Designing a minibinder against a Prevotellaceae lipocalin-like protein

How can a helical binder cover a surface that is both oily and polar? This site, on a lipocalin-like domain-containing protein from Prevotellaceae, mixes aromatic rings with charged side chains across strands and loops. Burying rings is generally favorable, but burying a polar group without a partner is costly.

Target: MTSALMFSSCTLESSDNGDLDGFWHLESVDTLATGKTEDFSQRYVFWGVEHKLIAVKETDTNREKFYFRFEQTGDSLKITQVYKNHWHQDQGEEGGDIPVDELSDDLQHYGINALPEGFKKEALSGSKMILKSKTVRLKFKKF

Starting binder, 65 residues: SDEEEIRRLKREIDALERRLAELKREAAENGLTEAALHAIYTVIWEIIKLDARVKMIRMKMAEQQ

The predicted pose of the binder on its target:
Amino acid sequence: MTSALMFSSCTLESSDNGDLDGFWHLESVDTLATGKTEDFSQRYVFWGVEHKLIAVKETDTNREKFYFRFEQTGDSLKITQVYKNHWHQDQGEEGGDIPVDELSDDLQHYGINALPEGFKKEALSGSKMILKSKTVRLKFKKF
Amino acid sequence: SDEEEIRRLKREIDALERRLAELKREAAENGLTEAALHAIYTVIWEIIKLDARVKMIRMKMAEQQ
């Protein structure tokens, strides 16, 4: 007998993307070619995963904000589309979200070095995520 | 209507942006404690969730044309 089975398992809110769902703080970036690690722990760079979207931003800067469409398997996370995210100006001067088909310094700052970009999930749990592309390893802590 | 819901969500986002600015000012004056950081991140996450909802509504509207 286990009372855990009698607790509410109204957990539909957790089923869209599994452990990937949530608010992730980027802690560090390893550049694979050089073996160097850049410490992001004092920056405010976030990946927010909800529904079919990943929102990325760095607060307290004028750095461009993006959202991604993605696909995942047990082993991988593929970023399939990138859009500039203008979440406060949806009918403003620049209009709505703008598709992106070229890399930029801001995208690379967030860990995107190819379009489309592919990551292996080296770790993913309720508190930790490590994503490795051909160029970088990204380490996150869940908020 | 979908347009009315988007306007409502934008008003909520604007209110949260003001709250976020206030929290950041308080942290600058009083120090970025763990509690202050937690409050700041909570508001940022709420803004992201509301913006995602706006995006989902707009995608739905575009598909119905």

None of these binders has been made or assayed; all structures and outcomes are computed. Each variant changes the incumbent, the best binder so far. Changed positions belong to the binder and lie in its second helix unless noted.

1. Binder M59 rests against target Y67, so what does M59F do? The modelled interaction gets stronger, and F59 is carried forward. The ring meets target R69 instead, and the binder shifts, losing the salt bridge from its K10 to target D90. An aromatic face may suit arginine's flat, charged end, though the shift blurs the cause.

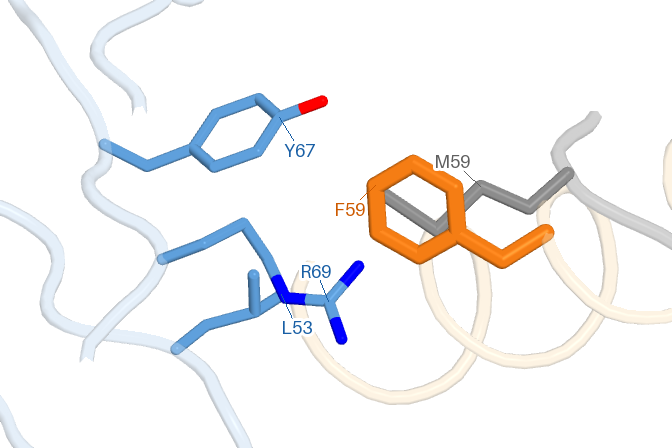
M59F near target L53, Y67 and R69, with the old side chain gray, the new one orange and target residues blue. Dashes in these pictures mark polar contacts in a single prediction; the text follows the consensus of the predictions, so the two can differ.

2. In the first helix, K24 forms a salt bridge with target D60. How does K24Y fare without that charge? Predicted affinity rises, giving a new incumbent. Y24 hydrogen-bonds to the backbone of target T59, and another shift brings binder I47 against target W87. The salt bridge may have been worth little, as is common where water competes.

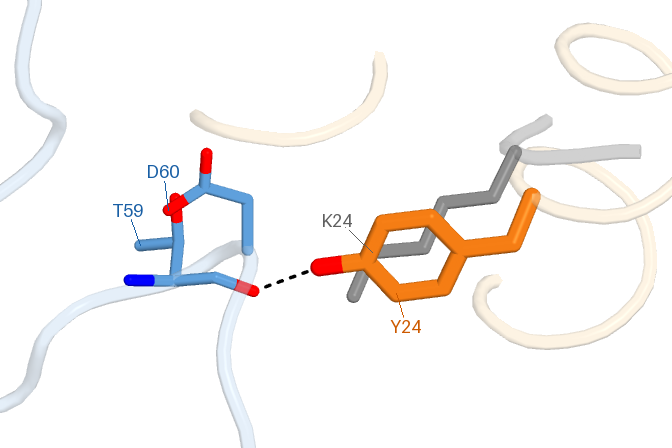
K24Y beside target T59 and D60.

3. A52 touches target E50, and F59 touches target R69. What follows from A52I with F59L? There is a predicted loss, so the incumbent stays. I52 adds target L53 and A55 as neighbors, L59 still meets R69, and binder I48 trades target A55 for K57. Crowding at 52 or the missing ring at 59 could be responsible.

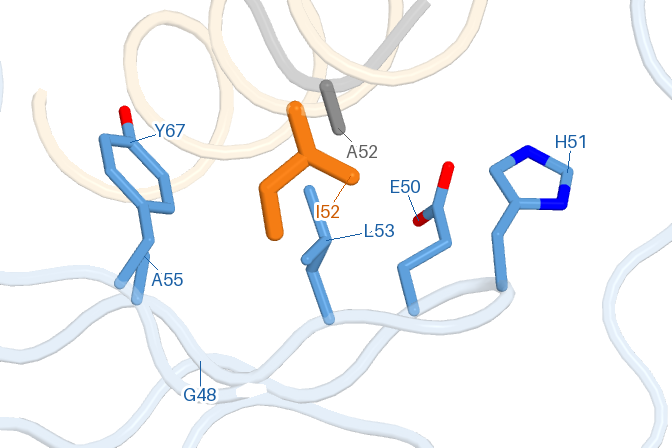
A52I among target E50, H51, L53 and A55.

4. W45 lies over target G22, F23 and G48, while D51 leans on target W87. How does the binder respond to W45P with D51V? Predicted affinity falls steeply, and the pair is dropped. No reliable bound arrangement emerges. Proline removes a broad ring and tends to disrupt helices, but losing aspartate may also matter.

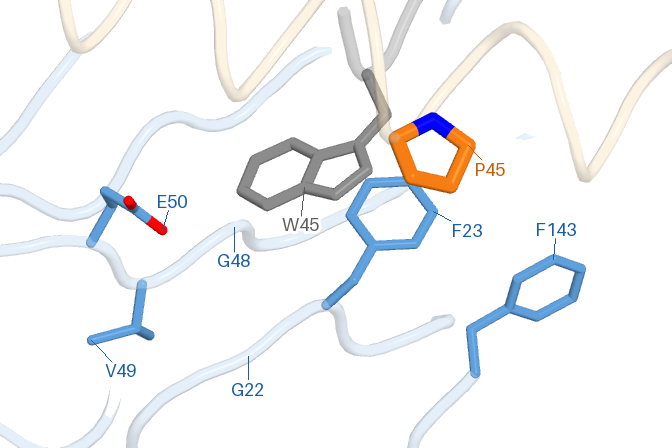
W45P near target G22, F23 and G48.

5. I48 contacts target F23 and A55, and A52 contacts target E50. Do I48V and A52T improve the fit? The variant is inferior by the score and is set aside. V48 keeps A55 but exchanges F23 for target F46, while T52 meets target H51 instead of E50. Threonine is less comfortable in a helix than alanine, although neither change is tested alone.

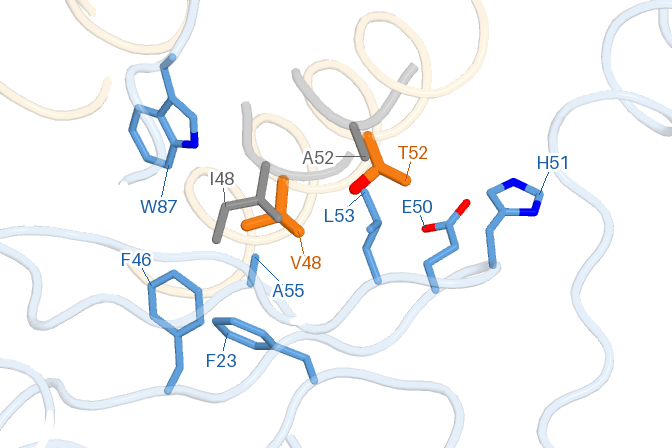
I48V and A52T near target F23, F46, E50, H51 and A55.

6. Y41 sits among target Y44, F46 and F143. R58 forms a salt bridge with target D90 and a hydrogen bond to the backbone of target G95. What comes of Y41I with R58H? A predicted gain makes this the incumbent. I41 trades Y44 for target F23, H58 has no lasting partner, and binder F59 picks up target Y67. Isoleucine may nest better among the phenylalanines, but the credit cannot be divided.

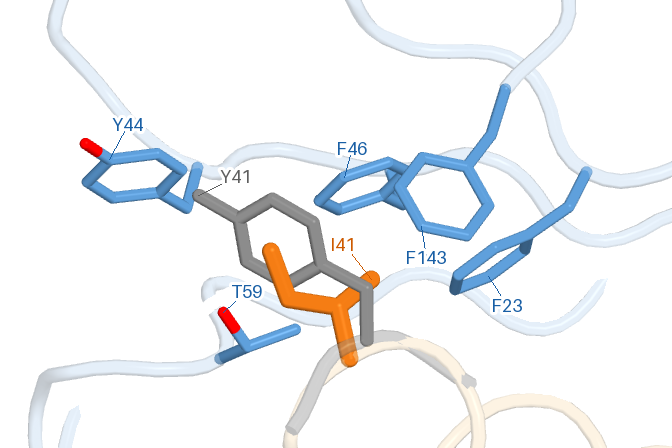
Y41I among target F23, Y44, F46 and F143.

7. K55 runs along target L53 and Y67 and hydrogen-bonds to target N85. Is the bulkier K55W an advantage? The modelled interaction gets much weaker, and lysine stays. W55 also reaches target R69 and Y83, but the N85 bond disappears and the binder shifts, taking its I47 and D51 off target W87. Extra surface apparently cannot repay those losses.

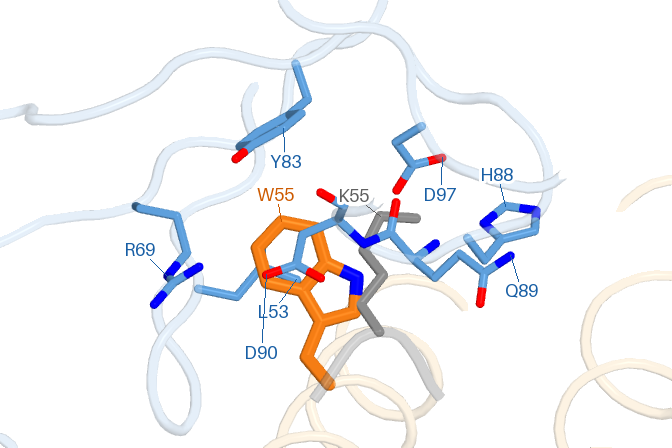
K55W near target L53, R69 and Y83.

8. Could K55I, a more compact hydrocarbon, serve where lysine meets target L53, Y67 and N85? It brings a large predicted loss and is rejected. I55 touches L53, Y67 and target W87 but cannot bond to N85. Binder D51 takes over that bond, losing its own to the backbone of target H88, and binder I47 and D51 both leave W87. Lysine's polar tip may help organize these neighbors.

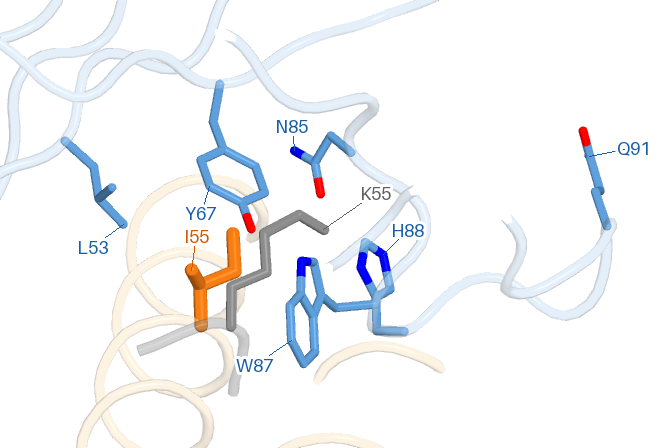
K55I beside target L53, Y67, N85 and W87.

9. L20, in the first helix, has no regular target partner, whereas K55 has target L53, Y67 and N85. What happens with L20Q and K55G together? The variant is expected to be a far weaker binder and is discarded. Its placement on the target is uncertain. Glycine removes all of lysine's side-chain contacts and loosens helices, while glutamine might disturb the binder's own packing.

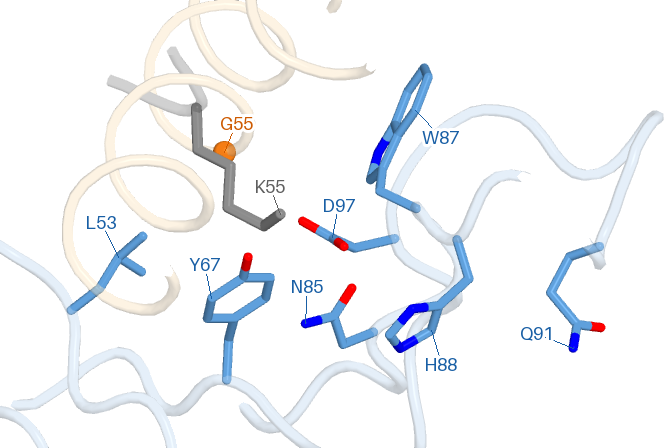
K55G near target L53, Y67 and N85.

10. Does W45F, a smaller aromatic, suit the patch of target G22, F23 and G48 that tryptophan covers? Predicted affinity falls sharply, so W45 remains. F45 touches only F23. Glycines leave the target's backbone exposed, and tryptophan's double ring probably spans that flat floor as a single ring cannot.

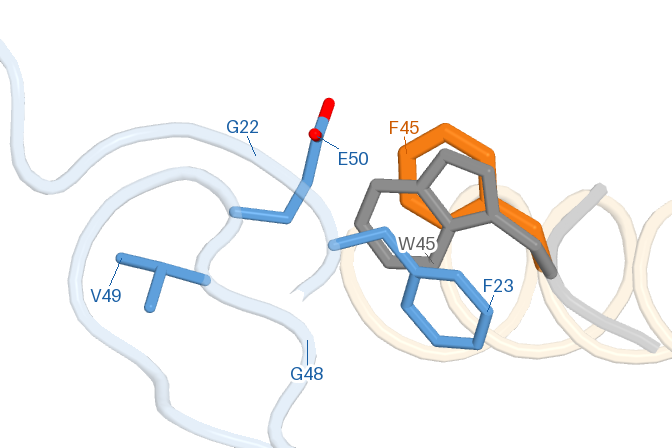
W45F over target G22, F23 and G48.

11. Leucine generally favors helices, so how does K55L do in lysine's place against target L53, Y67 and N85? It is far inferior by the score, leaving the incumbent unchanged. The model finds no convincing way to seat the binder. As with isoleucine, hydrocarbon alone seems a poor substitute for a long chain ending in a charged donor.

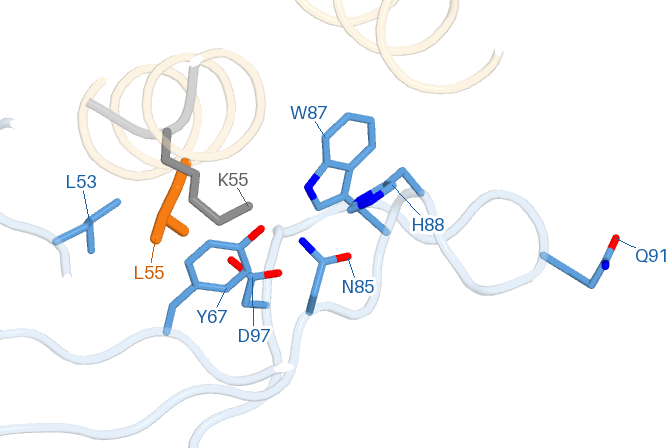
K55L near target L53, Y67 and N85.

12. I44 fits against target K57, T59 and W87. What does a ring bring in I44F? The result is a large predicted loss, and isoleucine is kept. F44 retains those neighbors and adds target F23, while binder D51 loses its bond to the backbone of target H88. The ring may strain the fit, but the contacts hardly explain so large a drop.

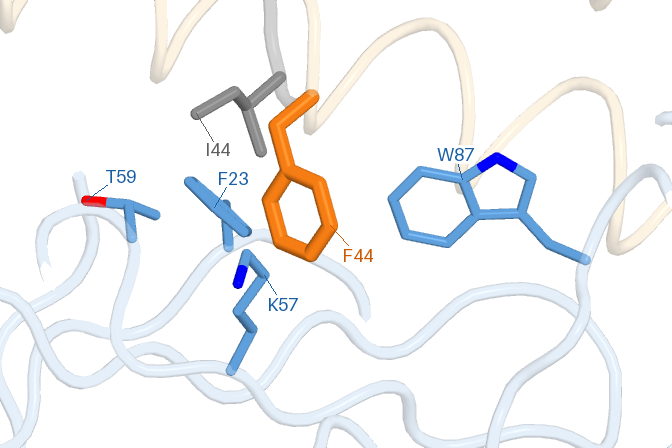
I44F among target F23, K57, T59 and W87.

13. L37 touches target Y44, while D51 touches target W87 and bonds to the backbone of target H88. Can L37D and D51F swap their oily and acidic characters? The modelled interaction weakens greatly, and neither change is kept. No dependable complex is predicted. A charge replaces a hydrophobic contact and a ring replaces a hydrogen-bond acceptor, either of which could hurt.

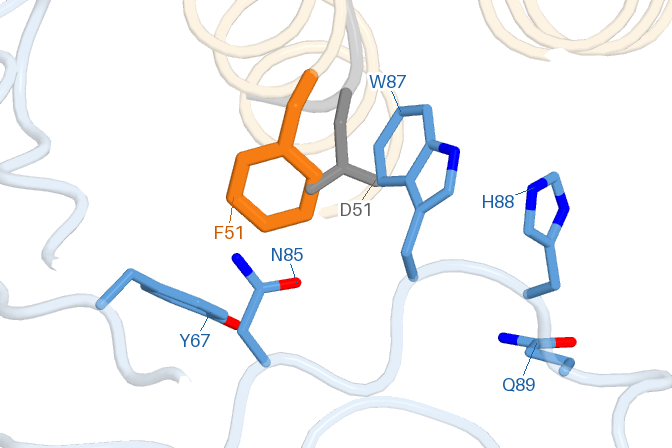
D51F near target N85, W87 and H88.

14. What about K55A, which puts a small, helix-friendly residue where lysine reaches target L53, Y67 and N85? Predicted affinity again falls a long way, and the incumbent stands. The binder has no well-defined position. Since alanine suits helices, the likelier cause is the loss of lysine's reach and charged tip.

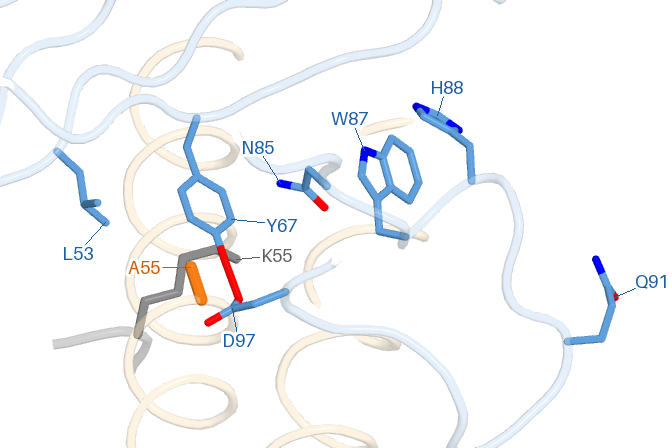
K55A near target L53, Y67 and N85.

15. Does K55R, which preserves length and charge, match lysine against target L53, Y67 and N85? It is expected to be a weaker binder and is not kept, though it loses less than the other replacements here. R55 retains all those contacts, adding target W87 and a salt bridge to target D97. However, binder Y24, I47 and D51 lose contacts with target T59, W87 and H88, respectively. The chemistry seems suitable, but the wider tip may displace neighbors.

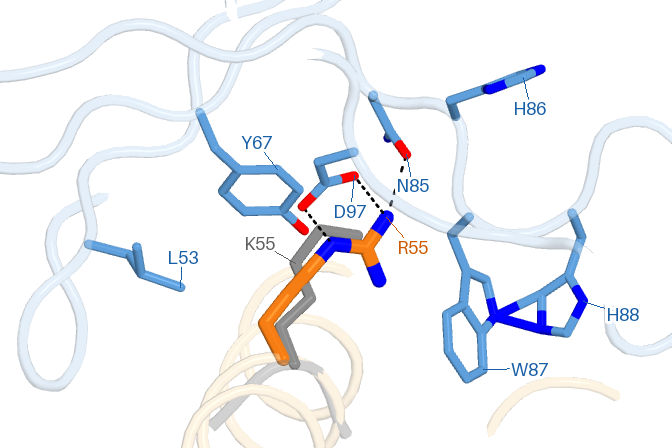
R55 from the K55R change beside target L53, Y67, N85, W87 and D97.

16. I48 touches target F23 and A55, while H58 has no consistent partner. Where do I48V and H58R lead? The modelled interaction gets stronger, and both are kept. V48 contacts A55 and target K57, and R58 restores the salt bridge to target D90, although binder Y24 loses its bond to target T59. The bridge may help, but valine's share is unknown, having accompanied both a loss and a gain.

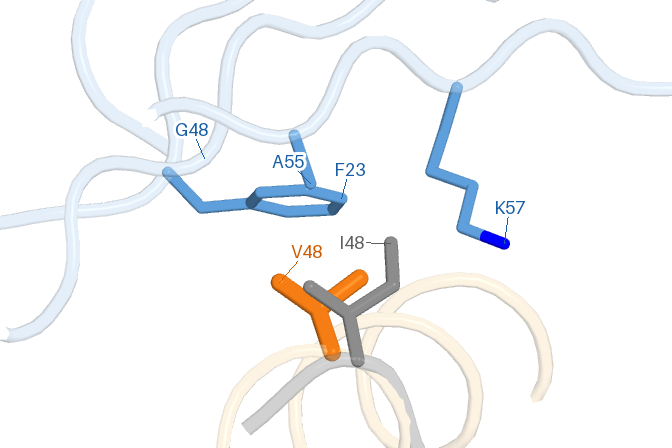
I48V near target F23, A55 and K57.

This last variant is the overall best, far superior to the start by the score and with a confidently modelled interface. Its net changes are K24Y, Y41I, I48V and M59F.

Final binder: SDEEEIRRLKREIDALERRLAELYREAAENGLTEAALHAIITVIWEIVKLDARVKMIRFKMAEQQ

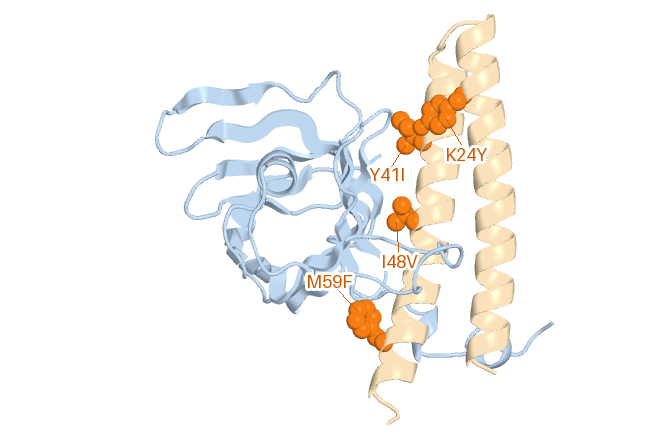
The final complex, with the target pale blue, the binder pale orange and side chains that differ from the start as orange spheres.

What, then, does this target want? The predictions favor a second helix with tryptophan at 45 over target G22, F23 and G48, and lysine at 55, lying along target L53 and Y67 and bonding to N85. Around these, they favor isoleucine over phenylalanine at 44 and an aromatic ring at 59 near target Y67, R69 and Y83. Tyrosine is preferred at 24, although its hydrogen bond does not persist.

Support is less direct for positions changed only in pairs: isoleucine at 41 among the target's phenylalanines, valine at 48, alanine at 52, aspartate at 51 beside target W87, and arginine at 58 opposite target D90. The predictions argue against shrinking the ring at 45, adding one at 44, or removing the charged tip at 55. Added contacts deserve caution when they come at the expense of a neighbor's hold on the target's W87 and H88 loop.